Scientist: The target is a 2'-5' RNA ligase family protein from Sphingosinicellaceae, with this sequence: MTDTATPSATDHRPLILTAQLDRTAAARFEALRRAHFPPERNIVPAHVTLFHQLPGSTLDAVVAHLLAVARAQPVLMADVAPPRSLGNGVAFDLRCPELTTLHADLAAHWAGLTIAQDHGRLRPHVTVQNKVSAATAAATLQLLAADFMPWRVQVTGVTLWRYLGGPWQHIRDIGFRAPRR

The starting binder is this nanobody: EVQLVESGGGLVQPGGSLRLSCAASGRTDSVTIMAWYRQAPGKGRELVAGITKRGKTFYADSVKGRFTISRDNAKNTLYLQMNSLRPEDTAVYYCVALPPLGFGRLRRPDGDFMYWGQGTLVTVSS

Structure prediction before any mutation:
């Protein structure tokens, strides 16, 4: 009798997939989130969600697929839109059709594994404030919209996390293919 | 690269007034927005008032009509005139400097985006 299997699939805690931004963009959104997100509720870094929940038991298959996809995926450019209201918060949309296409391709590959929240067309965004009063959100929106200048950021890869019931455990950074030039 | 030093905090009775100042130094040429934030004991930070380089102002609803933000661009100084103070205005007040959000990141050191002062305590108590 051989007991050779310790299934990595026994951890059922869900997986989260986020898009990775260039270092400067990530630092700026993190600073905004630190300033405006209620500190008692601010337990994850600023992020761009691609999939809110994938089955935790599929970790190895998810990583293998993401590595294969990333080898062929160039770094993307996204346009940062002006800030918008969430009613009780503020977010920045990212305009990046290639990221929307990547999301749709991943959703098709993982059909049957995703939750309903992840089924629609991706609207990539970074939330810098939520769970505040509408008046507080309105003031934050006015500040962040003042003198807004459009700029572009890079989407440099994806990050995979395990959801721990509040906090996120980092699993893997998977980089996209750098530009030839 | 921007240093901010607040002054003018103190103890005042309800209904009283205080004027806060914030002196900015260093690389202030790209700073277009300055603001006051506050943090009450046991609470998160909240925006109080902001002002652009061109003089456009923004106020939290809780302070509108009682507080006036202004800036002197020649002196690189930000002010907050606080009138009709209430006990709920008790907080540490922070001066904040912010470049335009769309300003290219190639012109900035990595990691620093919002510049914060050390804070000045305002206590409103009878």
């Amino acid at each position: 009798m051989t007991d050779t299997a310790t299934p990595s699939a026994t951890d059922h805690r869900p997986l989260i997939l986020t898009a990775q931004l260039d270092r400067t963009a990530a630092a700026r959104f993190e600073a905004l989130r630190r300033a405006h997100f209620p500190p008692e509720r601010n337990i994850v870094p600023a992020h761009v969600t691609l999939f809110h929940q994938l089955p935790g038991s599929t970790l190895d298959a998810v990583v293998a697929h993401l590595l294969a996809v990333a080898r062929a995926q160039p770094v993307l450019m996204a346009d940062v839109a002006p800030p918008r209201s969430l009613g009780n918060g503020v977010a920045f949309d990212l305009r990046c059709p290639e990221l929307t296409t990547l999301h749709a391709d991943l959703a098709a590959h993982w059909a049957g594994l995703t939750i309903a929240q992840d089924h629609g067309r991706l609207r990539p965004h970074v939330t810098v404030q939520n769970k505040v009063s509408a008046a507080t959100a309105a003031a934050t929106l006015q500040l962040l919209a003042a003198d807004f200048m459009p700029w572009r950021v890079q989407v440099t890869g994806v990050t995979l996390w395990r959801y721990l019931g509040g906090p996120w455990q980092h699993i893997r950074d998977i980089g996209f293919r750098a530009p030839r030039r | 690269e921007v240093q901010l030093v607040e002054s003018g905090g103190g103890l005042v009775q309800p209904g009283g007034s205080l004027r806060l100042s914030c002196a900015a130094s260093g690389r202030t040429d790209s700073v277009t927005i300055m603001a006051w934030y506050r943090q009450a004991p046991g609470k998160g930070r909240e925006l109080v008032a902001g002002i652009t380089k061109r003089g456009k102002t923004f106020y939290a609803d809780s302070v509108k009509g009682r507080f006036t933000i202004s800036r002197d661009n020649a002196k690189n100084t930000l002010y907050l005139q606080m009138n009709s103070l209430r006990p709920e205005d008790t907080a540490v007040y922070y001066c904040v400097a912010l470049p335009p959000l769309g300003f290219g990141r190639l012109r900035r050191p990595d990691g620093d985006f919002m510049y914060w002062g050390q804070g000045t305590l305002v206590t409103v108590s009878s």

How does it sit on the target?

Colleague: All the structures and outcomes here are model predictions, not measurements. Numbering runs sequentially along each chain, with no antibody scheme.

In the binder's CDR3 loop, L101 nestles among the target's L32, F92, L144 and W151, F113 lies against target R28, A31 and L32, and D110 forms a salt bridge with target R23. From the framework, Y37 hydrogen-bonds to target H36, and L47 rests on target A139 and L143.

Scientist: The first round makes binder mutations R54K, F58I, G104R and R108P. F58 lies on target Q142 and A146, G104 grazes target R28, and the arginines have no lasting contact. What happens?

Colleague: Predicted affinity increases, and all four are carried forward. I58 meets target A139, Q142 and L143, P108 brushes target T24, and K54 and R104 make no steady contact. Isoleucine may fit that helix better, and proline may stiffen CDR3, but the credit can't be divided.

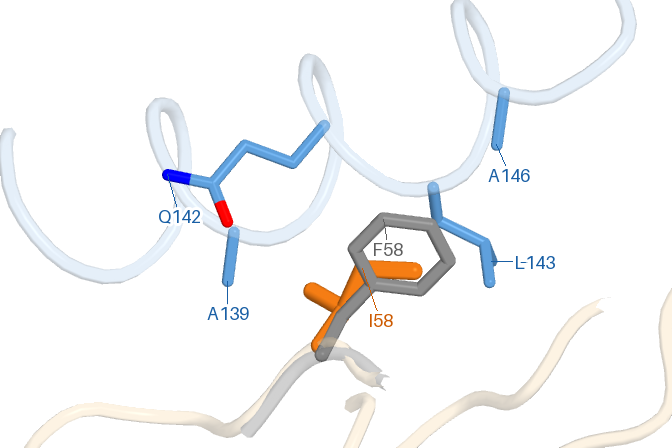
F58I beside target A139, Q142, L143 and A146, with the old side chain gray, the new one orange and target residues blue. Throughout, dashed lines are the polar contacts of just the one model drawn; the text follows the consensus of the predictions, so the two can differ.

Scientist: On that design, what about I33V, L101V, F103L and P108G? I33 contacts target L143 and A146, L101 target L144 and F148, and F103 target R28, while P108 brushes target T24.

Colleague: They are expected to reduce affinity greatly, and are dropped. The binder can't be placed reliably, so there are no new contacts to read. Shrinking three hydrophobic side chains while loosening the loop may cost both packing and shape.

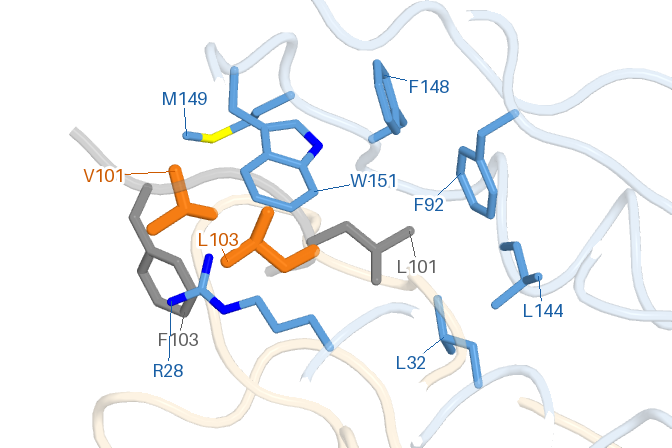
L101V and F103L, laid onto the earlier pose, with target R28, L32, F92, L144, F148, M149 and W151.

Scientist: And P108N alone, where the proline only skims target T24?

Colleague: Predicted affinity falls steeply, with no dependable pose. So light a contact hardly explains that. Proline restricts the backbone, and may help this version of CDR3 hold its shape.

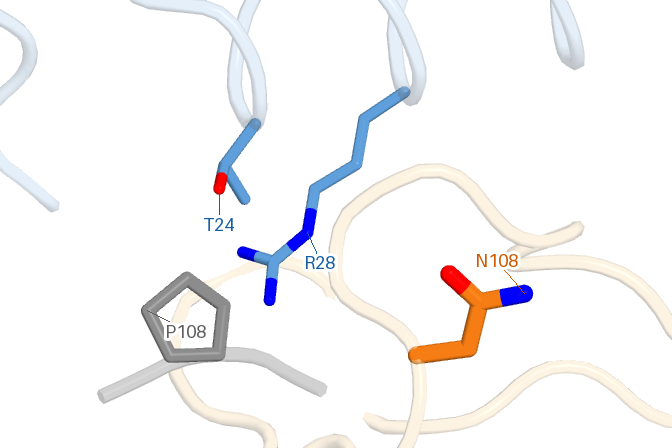
P108N, laid onto the earlier pose, near target T24 and R28.

Scientist: What does L101D do? That leucine sits against target L144 and F148.

Colleague: It is predicted to diminish binding severely. The aspartate keeps no stable contact with the target, probably because burying a charge among hydrophobic side chains means shedding water for little return.

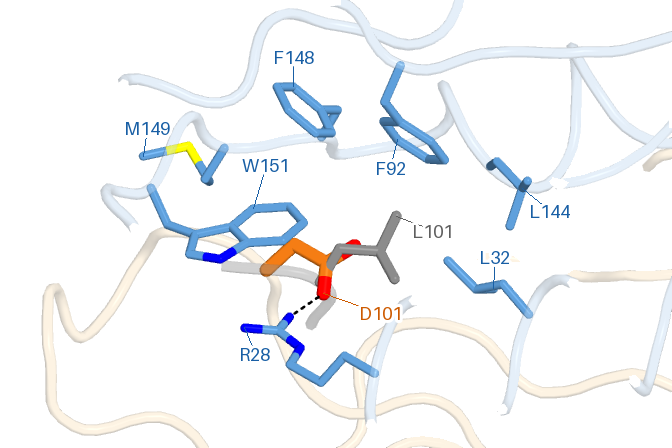
L101D with target R28, L32, F92, L144, F148, M149 and W151.

Scientist: Binder F113 rests on target R28 and L32. How does F113W fare?

Colleague: Predicted affinity decreases. Tryptophan lies on target T24, A27 and R28, and the backbones of binder P100 and L101 gain hydrogen bonds to R28. The larger ring leaves target L32, though, and that loss may outweigh the gains.

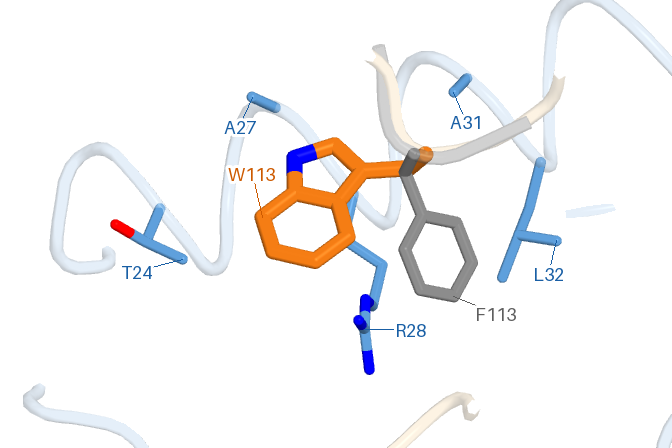
F113W with target T24, A27, R28, A31 and L32.

Scientist: Binder F103 also leans on target R28. What about F103V?

Colleague: Predicted affinity is essentially unchanged, and the best design so far keeps F103. Valine just reaches target M149, whose backbone gains a hydrogen bond with that of binder G102. Either the ring contributes little or the new bond makes up for it.

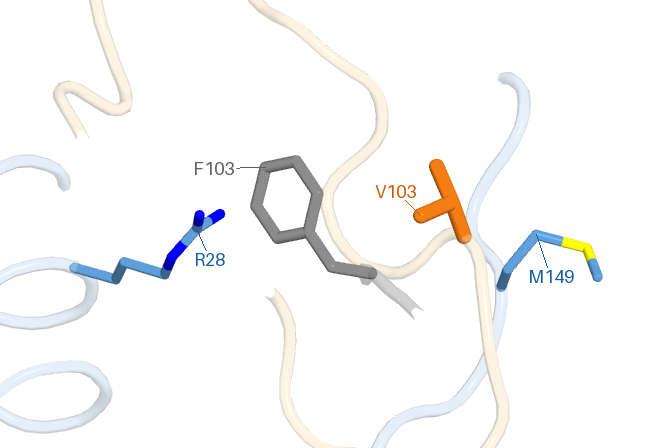
F103V with target R28 and M149.

Scientist: What if F113L puts leucine in place of the ring on target R28 and L32?

Colleague: That is expected to reduce affinity sharply. Leucine keeps target R28 but loses L32, although binder L101 gains target W151. Both a larger and a smaller residue give up L32, which suggests phenylalanine has the shape to span this site.

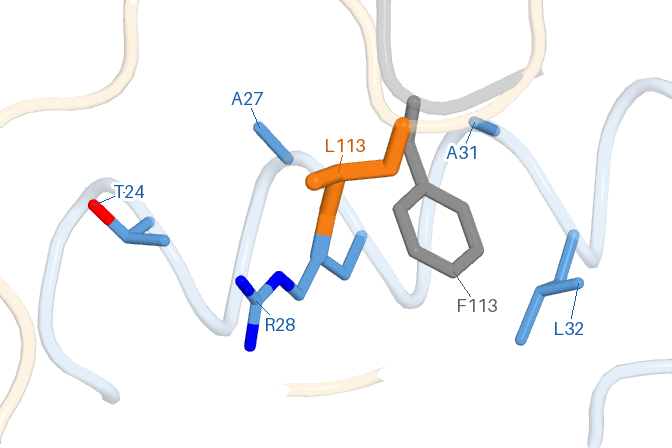
F113L with target T24, A27, R28, A31 and L32.

Scientist: The next round combines T32V, F103L, R105D and M114G. Binder T32 grazes target D147, F103 contacts target R28, R105 has no steady partner, and M114 lies on target L32 and A35.

Colleague: Predicted affinity drops a long way, and no trustworthy pose emerges. Glycine removes methionine's packing surface and frees the backbone, a plausible cause, but the charge reversal or the other mutations could also matter.

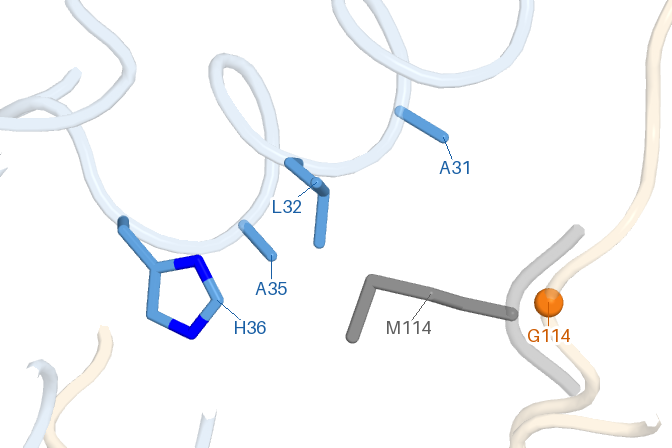
M114G, laid onto the earlier pose, with target A31, L32, A35 and H36.

Scientist: What about L98V? The leucine makes only glancing contact with target L144.

Colleague: It is predicted to diminish binding greatly, leaving the binder's placement uncertain. The contacts don't account for this. Perhaps L98 supports the base of CDR3 in a way the shorter, beta-branched valine cannot.

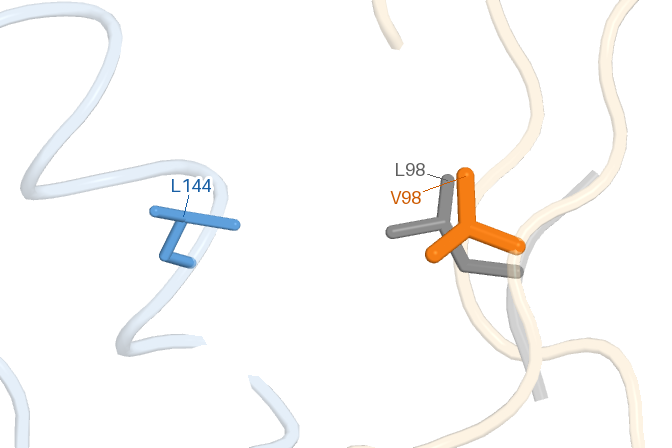
L98V near target L144.

Scientist: Its neighbor P99 has no lasting target contact. What does P99F do?

Colleague: It is expected to enhance affinity, and joins the best design so far. F99 has no steady target contact either. However, binder L101 trades target L144 and F148 for W151 and gains a backbone hydrogen bond to target R28, so the benefit may come from reseating the loop.

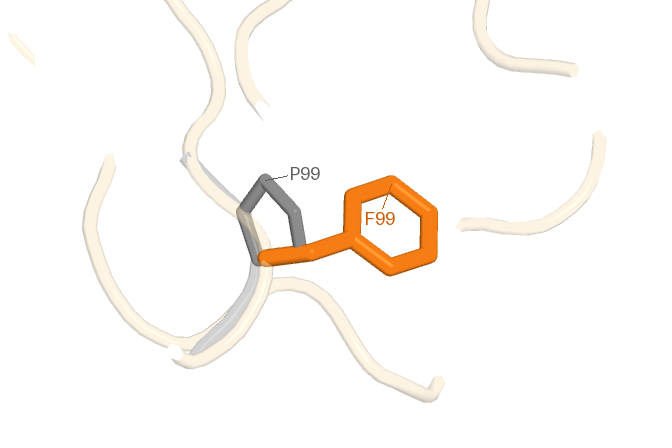
P99F, with no target residue close enough to be drawn.

Scientist: Now take binder mutations A35V, Y59R, L101F and P108L. The binder's A35 and Y59 skim target L143 and A139, respectively. L101 contacts target L32, F92 and W151 and bonds to target R28, on which P108 also rests.

Colleague: Predicted affinity decreases greatly. V35 presses on target L143, R59 still skims target A139, and F101 sits among target F29, L32, F92 and W151. But the backbone bond from position 101 disappears, and L108 loses touch with the target. Those losses may outweigh the added packing, though no single mutation can be blamed.

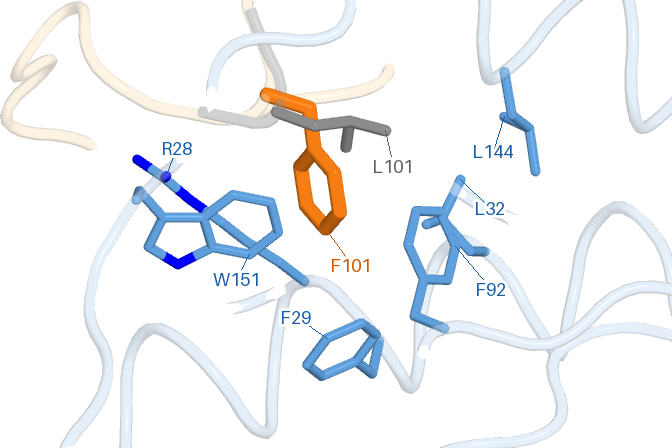
L101F with target R28, F29, L32, F92, L144 and W151.

Scientist: How about G50S, T52L, L106R and P108L? G50 brushes target L143, T52 lies on target D147, L106 has no steady partner, and P108 rests on target R28.

Colleague: Together they are expected to reduce affinity. L52 shifts to target A146, L108 only grazes target R28, and contacts at 50 and 106 are unchanged. Binder D61 also leaves target A135. Losing the proline again may contribute, but this round doesn't isolate it.

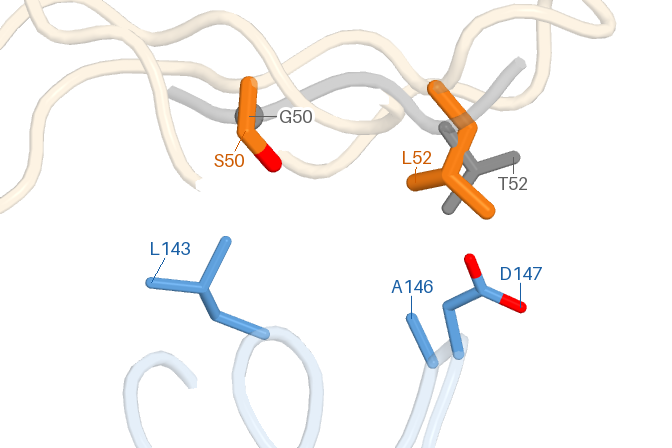
T52L and G50S with target L143, A146 and D147.

Scientist: In CDR1, S30 makes no stable target contact. What happens with S30G?

Colleague: The mutation is predicted to boost binding, and it is kept. Glycine makes no steady contact itself, but binder T32 gains a hydrogen bond to target D147, L101 reaches target F29, and the P109 backbone bonds to target T24. Extra freedom in CDR1 may let the binder settle more closely.

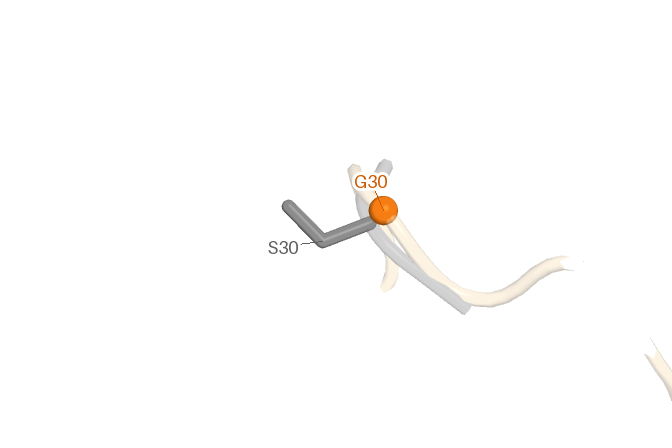
S30G, with no target residue near enough to be drawn.

Scientist: Next come L101Y, P109S, D110N and M114F. L101 contacts target R28, F29, L32, F92 and W151, P109 bonds to target T24, D110 pairs with target R23, and M114 lies on target A35.

Colleague: There is a large decrease in predicted affinity. Y101 contacts target L32, F148 and W151 without the bond to R28, and F114 moves to target L32 and H36. S109 and N110 both disengage. The lost salt bridge and a hydroxyl in a hydrophobic patch are both plausible costs.

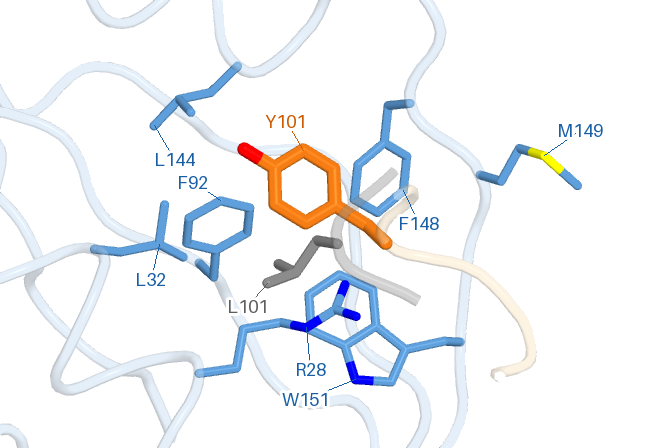
L101Y with target R28, L32, F92, L144, F148, M149 and W151.

Scientist: Binder G102 lightly touches target R28, M149 and W151. What about G102I?

Colleague: Binding is predicted to diminish sharply. Isoleucine finds no steady partner, binder P100 and L101 lose target M149 and F29, respectively, and binder T32 loses its bond to target D147. The loop probably needs glycine's small size or backbone angles here.

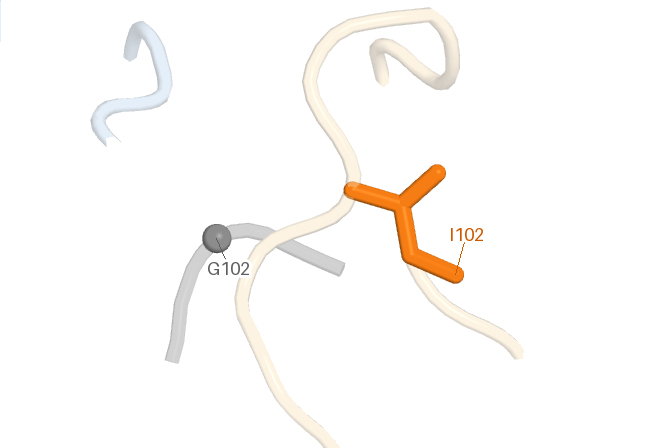
G102I, with the old binder laid onto the new pose and no target residue close enough to be drawn.

Scientist: Binder T32 rests against target D147 and hydrogen-bonds to it. How does T32N do?

Colleague: Predicted affinity decreases. Asparagine keeps both interactions, so the local contacts don't explain it. Elsewhere, binder L101 loses target F29, and binder F103 and P109 lose backbone bonds to target R28 and T24. Accommodating the longer side chain may shift the binder.

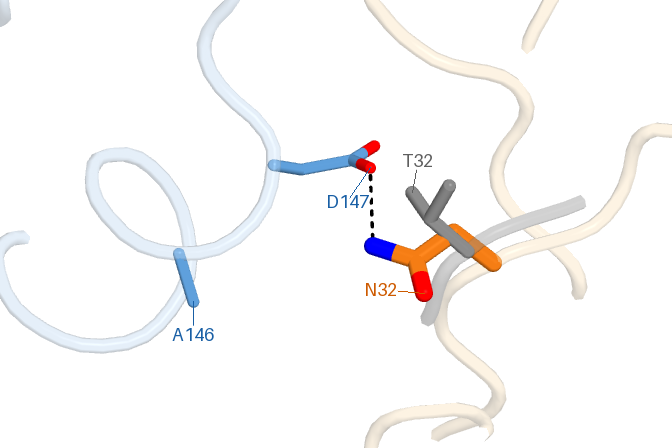
T32N with target A146 and D147.

Scientist: And P100L, where the proline sits against target M149?

Colleague: It is expected to reduce affinity. Leucine only skims target R28, L32 and W151, binder T32 leaves target D147, and L101 loses its backbone bond to target R28. Proline likely supplies both packing and a bend that positions L101.

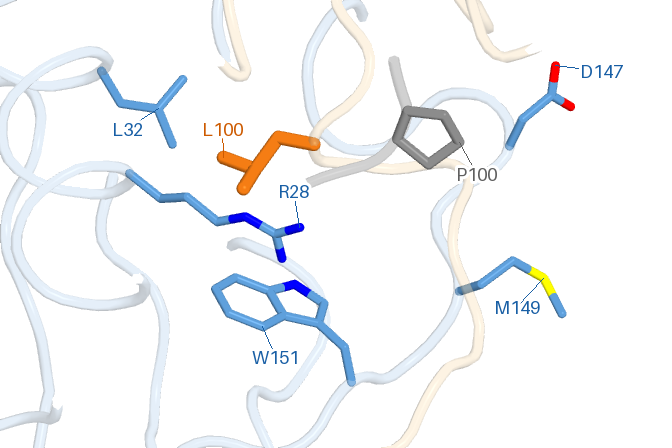
P100L with target R28, L32, D147, M149 and W151.

Scientist: Binder I33 lies on target L143 and D147. What follows from I33N?

Colleague: Predicted affinity falls heavily. Asparagine still touches target L143 and hydrogen-bonds to the target backbone at L143 and A146. Yet binder T32 loses its bond to target D147, L101 lets go of target R28, and binder R107 comes near that same positive residue. The new bonds apparently can't repay the lost hydrophobic surface and the rearrangement.

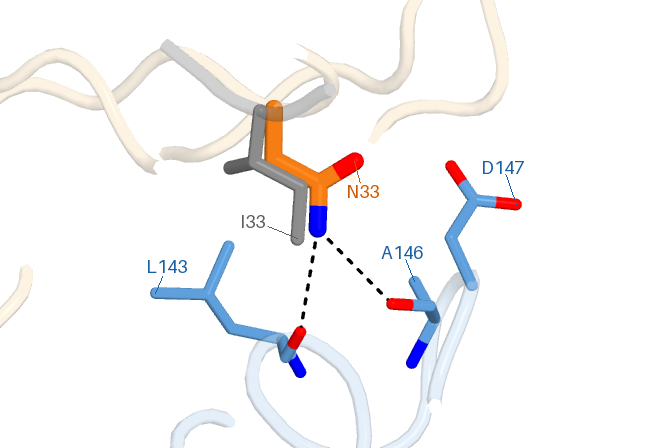
I33N with target L143, A146 and D147.

Scientist: Which design comes out best overall?

Colleague: The one carrying S30G, R54K, F58I, P99F, G104R and R108P. Its predicted affinity is far above the starting design's, and its interface is modelled with confidence. Its sequence is: EVQLVESGGGLVQPGGSLRLSCAASGRTDGVTIMAWYRQAPGKGRELVAGITKKGKTIYADSVKGRFTISRDNAKNTLYLQMNSLRPEDTAVYYCVALFPLGFRRLRPPDGDFMYWGQGTLVTVSS

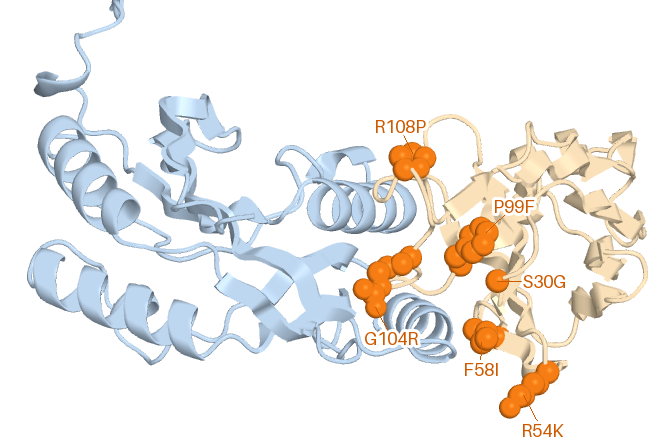
The whole final complex, with the target pale blue, the binder pale orange and side chains that differ from the start as orange spheres.

Scientist: So what does this target want from a binder?

Colleague: The predictions favor closely fitted hydrophobic side chains: leucine at 101 for the patch of target F29, L32, F92 and W151, phenylalanine at 113 across target R28 and L32, and isoleucines at 33 and 58 beside target L143. Around them, the best design keeps polar links from T32 to target D147, Y37 to target H36 and D110 to target R23, with M114 and W116 on target A35, though most of these aren't tested individually.

They also favor residues that seem to shape the binder's loops: glycine at 30 and 102, L98, F99, and proline at 100 and 108. Position 103 tolerates valine. They argue against a charge like aspartate's at 101, a polar residue at 33, resizing 113, and adding contacts at the expense of how CDR3 sits.